# A nanobody against a DUF424 family protein

The starting design is a nanobody modelled with all three CDRs against a DUF424 family protein from Ignisphaera aggregans.

Target sequence: MDKYFLKIHRGEGKVVVAICDEEILGKVFRDGPIVLDISTKFYGGERVSLEKVLEAIKMADIVVASGKRIVEELSKRGLASVEFALRVGDQLHIQIIREVYEY

Starting nanobody: QVQLVESGGGLVQAGGSLRLSCAASGRTSIPYIMAWFRQAPGKEREFVAAVNIQGNTRYADSVKGRFTISRDNAKNTVFLQMNSLKPEDTAVYYCAAQGLGPGNVSEFFRLYWGQGTQVTVSS

Computed backbone of the complex, before any changes:
């Protein structure tokens, strides 16, 4: 569907936004030694539209995004690079940290 | 807990080459991302290059085609091969590492910095 899970983590003056495609919450993907665990503890927040995801990203210091759909949507908008994303099975994963990626 | 140690800096003539190295120690996990930044006197620190654990790379426009980032995951070491150096490449080069944790990449978001190594390119 067109929905995502969104969870906002706050601590030590940082805002971390965790996002995953709705259909992959709670799943584990493996590719050799790399494990992408879509843990409910980290990602299992509110079920939201893409519009809400994009609003939350504007307020984030760090974005952690997992799933083919969300990573492709961020890439279309110039907010992420599919070419730099980790590929684990048929899923994509990217982290956006303002000190590393935004200047 | 995690230490990043840069090496390979120095003085080089314009047009020359240098190879920087940075080793991560103190943890056994392979960093999700390793990167290089630089800071020239009186300027803000700027991104140079990054490589993820799968070998995918990203470069600042100012260094594309001249610099190559690579990593050795077995040694937790990142390299920056700098060719065709220009005086404007003069800066302190900093190594950075992200996601120093056990194999779950989705929870890696802590960034660590080295102390830097000086690169000076004379004209």
């Amino acid at each position: 569907m067109d929905k995502y899970f969104l969870k906002i983590h706050r601590g030590e003056g940082k805002v971390v936004v965790a996002i995953c495609d709705e259909e992959i919450l709670g799943k584990v993907f493996r590719d050799g030694p790399i494990v992408l665990d879509i843990s409910t503890k980290f990602y299992g927040g509110e079920r939201v539209s893409l519009e809400k995801v994009l609003e939350a990203i504007k307020m984030a210091d760090i974005v952690v995004a997992s799933g083919k759909r969300i990573v492709e949507e961020l890439s279309k908008r110039g907010l992420a690079s599919v070419e730099f994303a980790l590929r684990v099975g048929d899923q994509l994963h990217i982290q956006i940290i303002r000190e590393v990626y935004e200047y | 807990q995690v230490q990043l140690v840069e090496s390979g800096g120095g003085l080089v003539q314009a047009g020359g080459s240098l190879r920087l190295s940075c080793a991560a120690s103190g943890r056994t996990s392979i960093p999700y991302i390793m990167a290089w930044f630089r800071q020239a006197p009186g300027k803000e620190r700027e991104f140079v290059a990054a490589v993820n654990i799968q070998g995918n790379t990203r470069y600042a426009d100012s260094v594309k085609g001249r610099f190559t980032i690579s990593r050795d995951n077995a040694k937790n070491t990142v390299f920056l091969q700098m060719n065709s150096l220009k005086p404007e490449d003069t800066a302190v080069y900093y190594c950075a590492a992200q996601g120093l944790g056990p194999g779950n990449v989705s929870e890696f978001f802590r960034l660590y910095w080295g102390q830097g190594t000086q690169v000076t390119v004379s004209s």

Numbering is sequential along each chain, with no antibody scheme. CDR1 and CDR2 gather around target Phe84, in a helix, and Leu86, in a strand. CDR3 reaches across target Gln95 to Phe42 and Ile62, while framework Phe37 meets target Glu99 and Val100.

All structures and outcomes here are computed rather than measured, and real binding may differ. Each step is built on and compared with the working design, the best so far.

## CDR1 and CDR3

The first step combines Ile33Met, Leu100Phe and Arg110Asn. Ile33 rests on target Phe84; the other two, in CDR3, have no lasting contact. The predicted grip tightens, and all three are carried forward. Met33 stays on Phe84, Phe100 and Asn110 remain unengaged, and binder Tyr32 gains a hydrogen bond to the target's Gln95 backbone. No single replacement can take the credit.

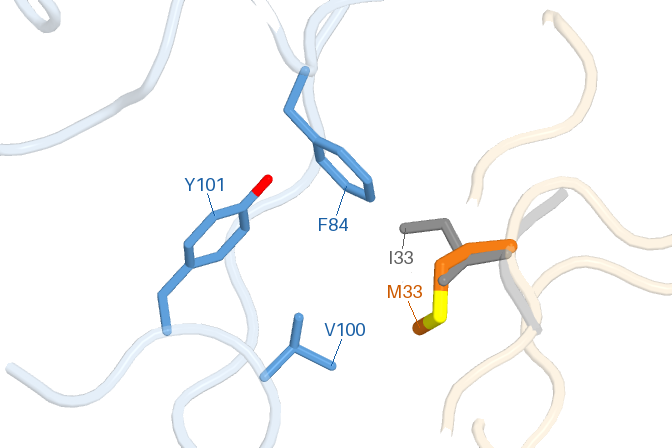
Ile33Met near target Phe84, Val100 and Tyr101, with the old side chain gray, the new one orange and target residues blue. Here and below, any dashes link polar atoms that lie close in one sampled model; the description keeps to bonds found in a majority of the models.

Ser106Asp changes a CDR3 residue that by now has no regular partner. Modelled engagement is comparable, so the working design stands. The aspartate finds no partner either, which probably explains the indifference.

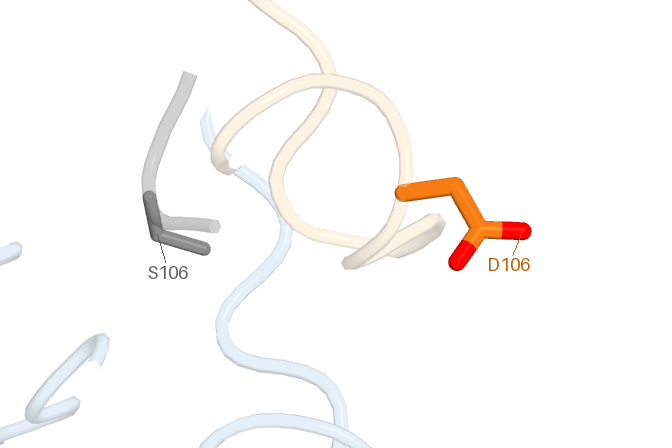
Ser106Asp, with the old binder laid onto the new pose and no target residue near enough to draw.

Gly101Pro replaces another unengaged CDR3 residue. Predicted binding goes up, and the proline is kept. The pose shifts: Pro101 meets target Pro33, binder Asn104 bonds to the target's Asp37 backbone, and binder Tyr32 trades target Leu86 and Gln95 for Ile34. Proline restricts the backbone and may help organize the loop.

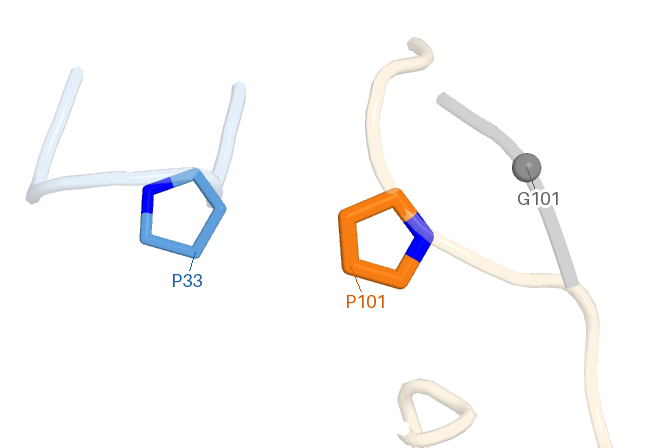
Gly101Pro beside target Pro33, with the old binder laid onto the new pose.

Phe109Leu alters a CDR3 ring lying against target Val16, Phe42, Ile62 and Val64. The computed grip is about the same, and phenylalanine stays. In another shifted pose, Leu109 lies by target Gly11 and Glu12 and makes a backbone hydrogen bond with Lys14, while binder Tyr32 returns to target Leu86 and Gln95. Gains and losses seem to balance.

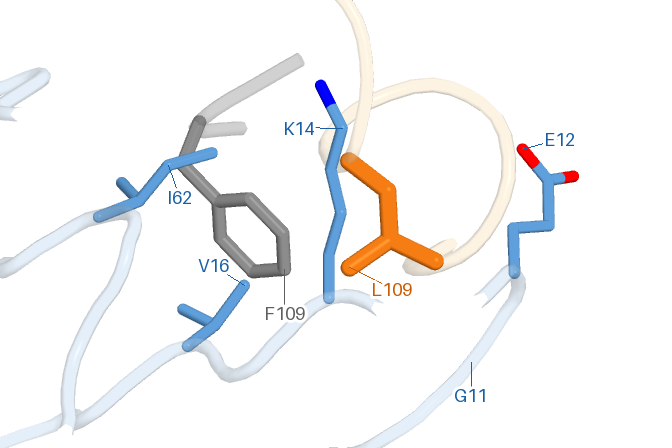
Phe109Leu with target Gly11, Glu12, Lys14, Val16 and Ile62, the old binder laid onto the new pose.

Gly99Glu adds a side chain where CDR3 has no persistent contact. Predicted engagement improves, and this becomes the working design. The pose moves, with binder Glu99 making a backbone hydrogen bond to target Gln95, and binder Tyr32 settling against target Leu86, His93 and the Gln95 backbone. The carboxylate has no evident partner, so any benefit from it may lie in loop conformation.

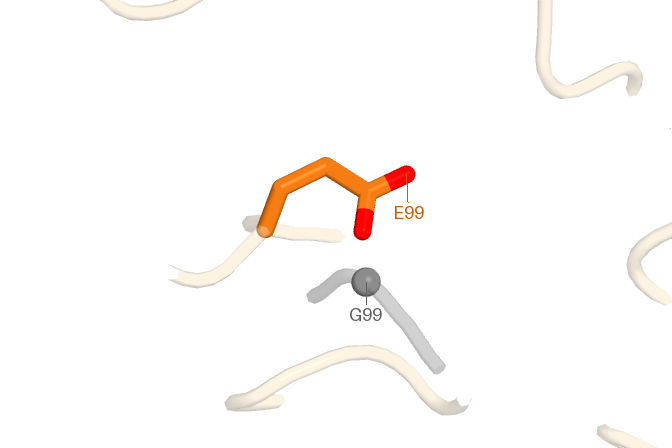
Gly99Glu, with no target residue near enough to draw.

## CDR2 and CDR1 around target Phe84 and Leu86

Asn52Trp and Arg58Asn come together in CDR2. Asn52 touches target Phe84 and Leu86 and bonds to the Phe84 backbone; Arg58 touches target Phe84 and Tyr103 and bonds to the Tyr103 backbone. Predicted binding drops sharply, and both are discarded. Trp52 reaches target Phe84 and Val100, Asn58 only grazes the surface, and both hydrogen bonds vanish. Either change could be responsible.

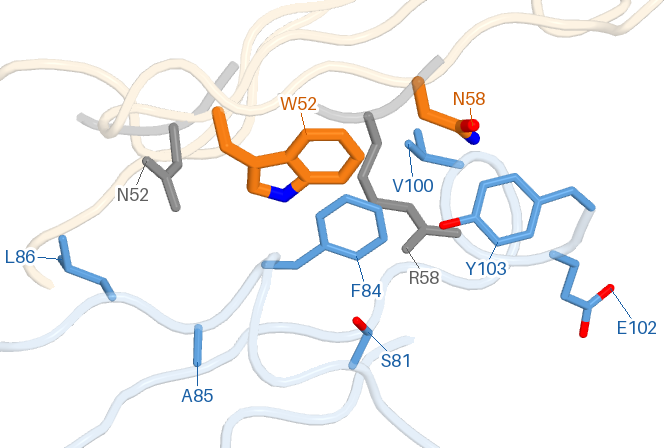
Asn52Trp and Arg58Asn near target Phe84, Leu86, Val100 and Tyr103.

Tyr32Leu replaces a CDR1 ring that contacts target Leu86, His93, Ile94 and Gln95 and bonds to the Gln95 backbone. The modelled grip loosens greatly, so tyrosine stays. The pose shifts and Leu32 merely brushes Leu86. Leucine presumably lacks the reach, and it has no hydroxyl to offer.

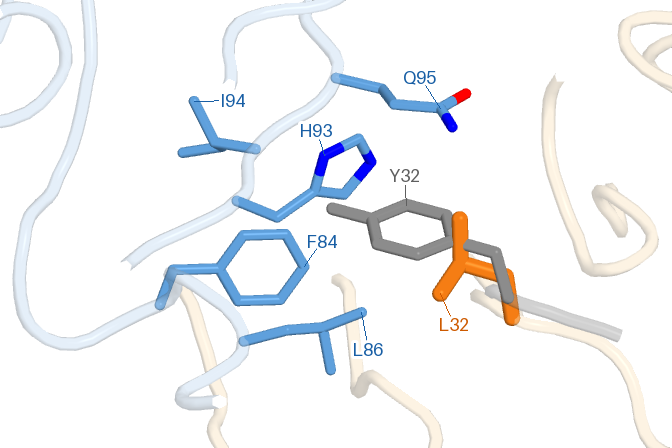
Tyr32Leu among target Phe84, Leu86, His93, Ile94 and Gln95.

Tyr32Ser changes the same ring, alongside Glu99Ser at the binder's backbone link to target Gln95. Computed engagement is much reduced, and neither is kept. Ser99 preserves that link, but Ser32 scarcely reaches Gln95, suggesting that a hydroxyl on a short side chain cannot stand in for tyrosine.

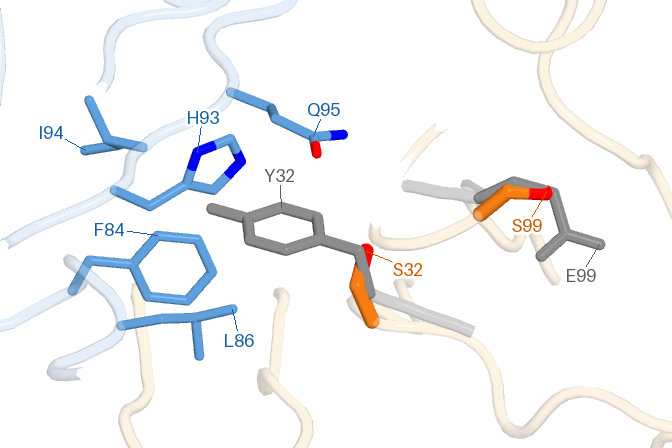
Tyr32Ser and Glu99Ser, with target Leu86, His93, Ile94 and Gln95.

Glu99Gly and Phe100Leu restore two starting residues, at the link to target Gln95 and at a ring now resting on target Leu86. Predicted binding falls a long way, and the pair is dropped. Gly99 keeps the hydrogen bond and Leu100 touches target Leu86 and His93, though binder Phe108 leaves target Val64. The local contacts do not explain so large a loss.

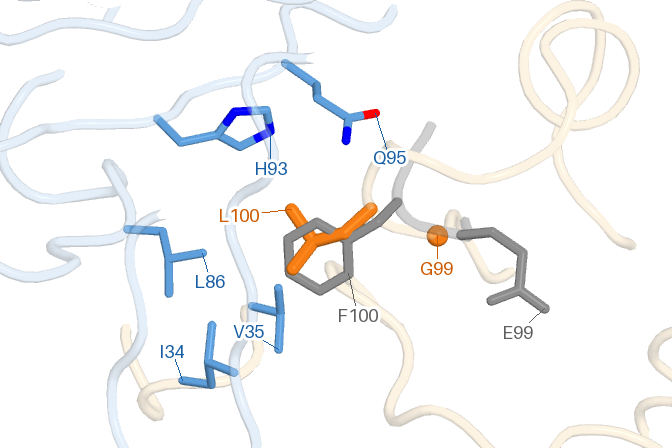
Phe100Leu and Glu99Gly near target Ile34, Leu86, His93 and Gln95.

Tyr32Leu returns with Ile53Val and Gln54Asn. Beside the tyrosine's site, Ile53 and Gln54 both cover target Ile34 and Leu86, and Gln54 bonds to the target's Arg87 backbone. The expected grip is far weaker, and the working design stands. No reliable pose emerges from which to read contacts. Tyr32Leu is costly by itself, so the CDR2 replacements cannot be judged.

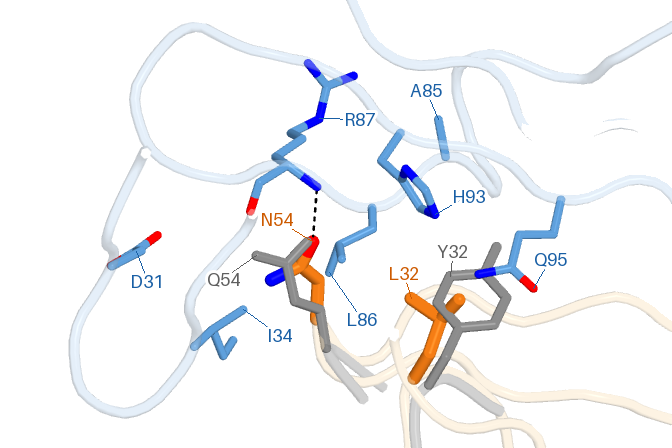
Gln54Asn and Tyr32Leu near target Ile34, Leu86, Arg87 and Gln95.

Tyr32Pro again changes the ring spanning target Leu86 to Gln95. Modelled engagement is greatly reduced, and the proline is rejected. It only skims Gln95, and the binder's Phe108 and Phe109 rearrange. Like leucine and serine, it appears too small to fill the site.

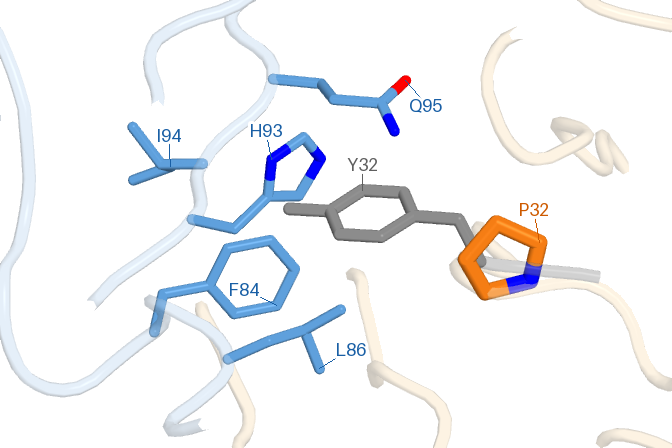
Tyr32Pro among target Phe84, Leu86, His93, Ile94 and Gln95.

## CDR2 and the target's C-terminal end

Arg58Phe is paired with Ser106Asn. Arg58 bridges target Phe84 and Tyr103, while Ser106 grazes target Glu12. Predicted binding goes down steeply, and neither survives. Asn106 still grazes Glu12, Phe58 holds only Phe84, and binder Met33 and Ala50 lose that residue. The rigid ring may disturb their packing.

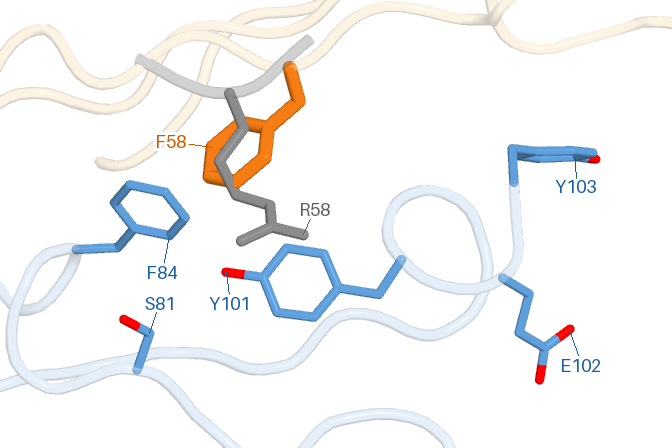
Arg58Phe near target Ser81, Phe84, Tyr101 and Tyr103.

Arg58Met changes the same bridging residue, together with Ile30Leu in CDR1, where isoleucine brushes target Pro33. The computed grip tightens, and both enter the working design. Leu30 has no lasting contact. Met58 gives up Tyr103 but lies against target Phe84, Val100 and Tyr101, while binder Phe47 gains Val100 and Tyr32 gains Phe84. A flexible, nonpolar chain plausibly suits this hydrophobic patch, although its effect is not isolated.

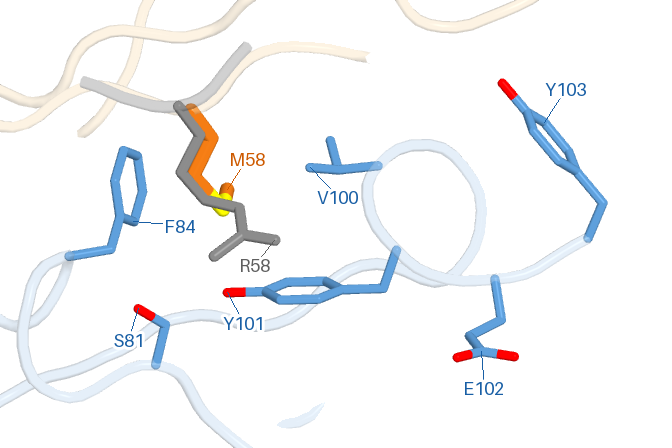
Arg58Met near target Phe84, Val100, Tyr101 and Tyr103.

## The CDR3 aromatics and the Phe84 flank

Gly103Ile, Phe108Asp and Asn110Lys all fall in CDR3. Gly103 grazes target Lys41, Phe108 sits among target Val16, Phe42, Ile62 and Val64, and Asn110 now hydrogen-bonds to target Glu12 and Lys14. Predicted engagement is far lower, and all are discarded. Ile103 brushes target Phe42, while Asp108 and Lys110 disengage. A charge probably suits the hydrophobic cluster poorly, and the lost hydrogen bonds may add to the cost.

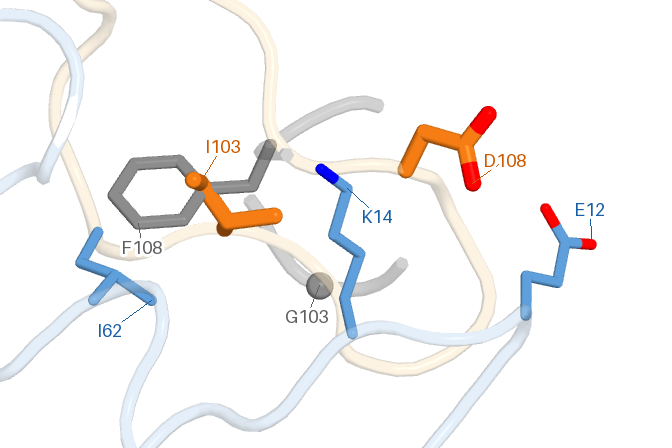
Phe108Asp and Gly103Ile with target Glu12, Lys14 and Ile62, the old binder laid onto the new pose.

Thr57Ile, Met58Ile and Phe108Ser follow. Thr57 skims target Phe84, Met58 covers target Phe84, Val100 and Tyr101, and Phe108 fills the cluster around target Ile62. Modelled binding goes down, and none is kept. Ile57 still skims Phe84, Ile58 loses Val100, and Ser108 only brushes target Glu12. Binder Phe109 moves onto target Ile62 and Val64, apparently without making up the lost packing.

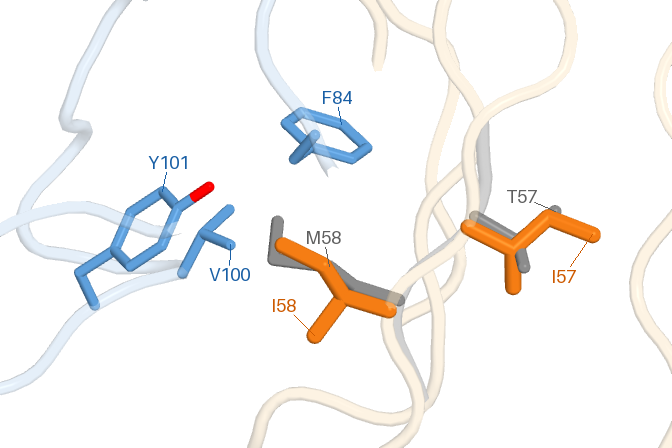
Met58Ile and Thr57Ile near target Phe84, Val100 and Tyr101.

Tyr32Asp and Phe100Ile replace two rings that share target Leu86, the tyrosine also reaching Phe84 and the His93 to Gln95 strand. The predicted grip loosens greatly, and both rings stay. Asp32 retains only Leu86, and Ile100 hardly meets Leu86 or Gln95. Given the earlier variants, losing tyrosine could be explanation enough.

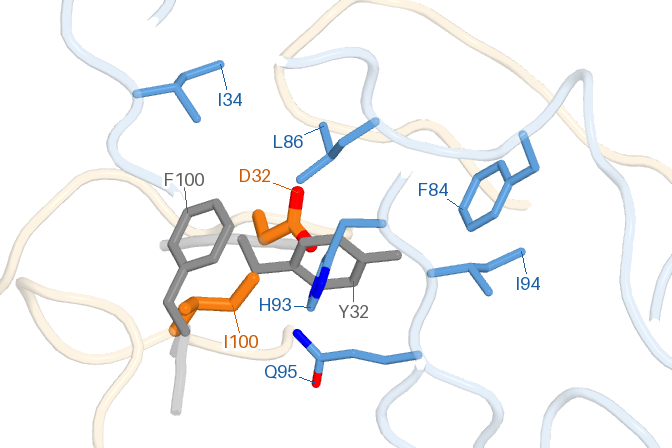
Tyr32Asp and Phe100Ile near target Phe84, Leu86, His93 and Gln95.

Asn56Asp, Gly103Arg and Leu111Phe alter residues that respectively touch target Glu83 and Phe84, graze Lys41, and rest on Ile97. Computed engagement is reduced, so the working design is unchanged. Asp56 leaves Glu83 and forms a salt bridge with target Arg87, Arg103 has no partner, and Phe111 keeps Ile97. Binder Pro101 loses target Val64, but the contacts give no clear cause.

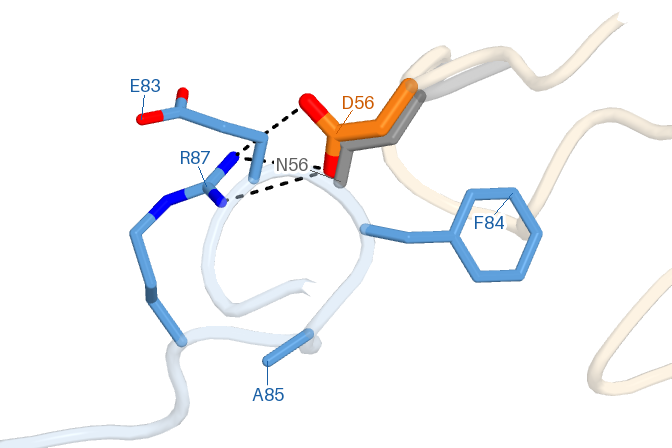
Asn56Asp near target Glu83, Phe84, Ala85 and Arg87.

Met33Val shortens a CDR1 side chain resting on target Phe84. Predicted binding falls sharply, and methionine stays. Val33 still touches Phe84, but neighbouring Tyr32 loses target Phe84 and Ile94. The longer, unbranched chain may help seat that tyrosine.

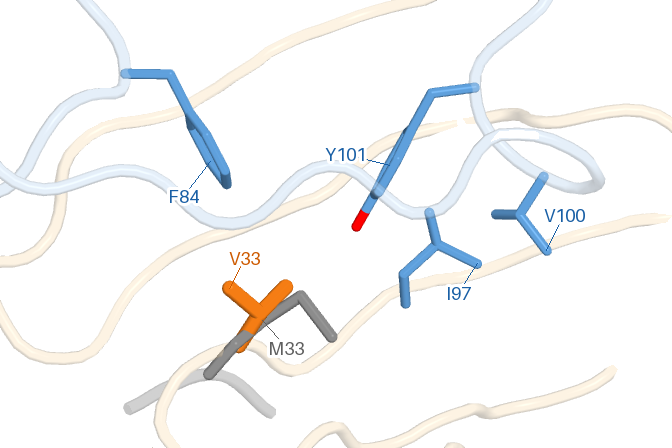
Met33Val near target Phe84, Ile97, Val100 and Tyr101.

Ile53Trp comes with Phe109Ser. Ile53 covers target Ile34 and Leu86, and Phe109 now lies along target His9 to Glu12, Lys14 and Val16. The modelled grip is much looser, and both are dropped. Trp53 keeps its partners, whereas Ser109 only skims target Ile97. Losing that broad contact is the likelier cause, though the tryptophan may also crowd binder Gln54, which leaves Ile34.

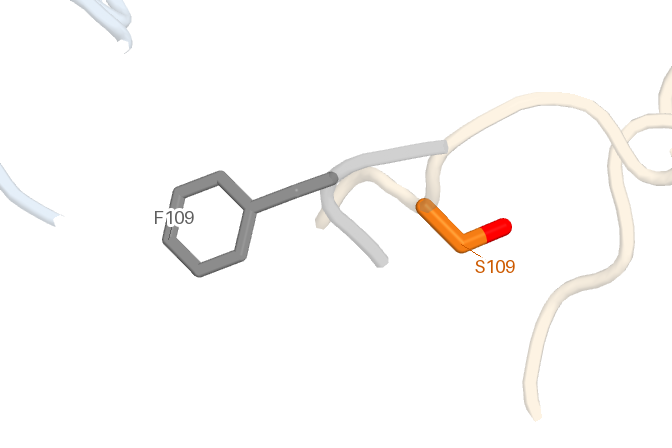
Phe109Ser, with the old binder laid onto the new pose and no target residue near enough to draw.

## The whole interface

The best design carries Ile30Leu, Ile33Met, Arg58Met, Gly99Glu, Leu100Phe, Gly101Pro and Arg110Asn. It is predicted to bind far better than the start, with a confidently modelled interface.

Final nanobody: QVQLVESGGGLVQAGGSLRLSCAASGRTSLPYMMAWFRQAPGKEREFVAAVNIQGNTMYADSVKGRFTISRDNAKNTVFLQMNSLKPEDTAVYYCAAQEFPPGNVSEFFNLYWGQGTQVTVSS

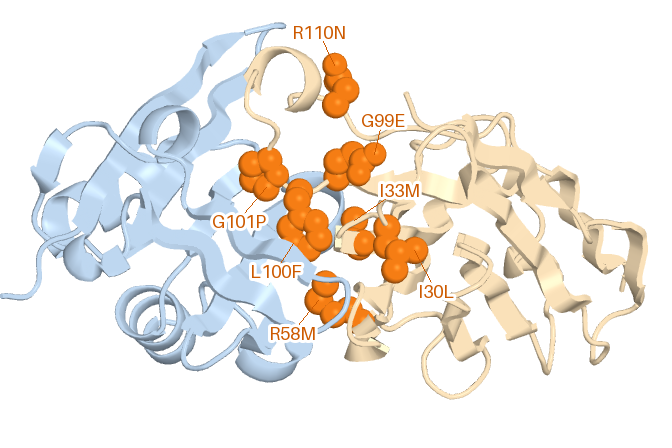
The final complex, with the target pale blue, the binder pale orange and side chains that differ from the start as orange spheres.

The predictions favor a binder that covers two largely hydrophobic areas. Around target Phe84, Leu86 and Gln95, the clearest preferences are tyrosine at binder position 32, for its ring and hydrogen bond, and methionine at 33. Flexible, nonpolar Met58 extends the coverage to target Val100 and Tyr101, while the binder's Asn52 and Gln54 bond to target backbone.

Around target Val16, Phe42, Ile62 and Val64, the models favor large nonpolar side chains at binder positions 108 and 109, with leucine tolerated at 109 in an earlier pose. Binder Asn110 supplies hydrogen bonds at the edge, and Glu99, Phe100 and Pro101 may help shape CDR3.

The predictions argue most firmly against shrinking binder positions 32 or 33. From combined replacements, and so less certainly, they also disfavor small polar or charged residues at 108, serine at 109, and bulky rings at 52 or 58.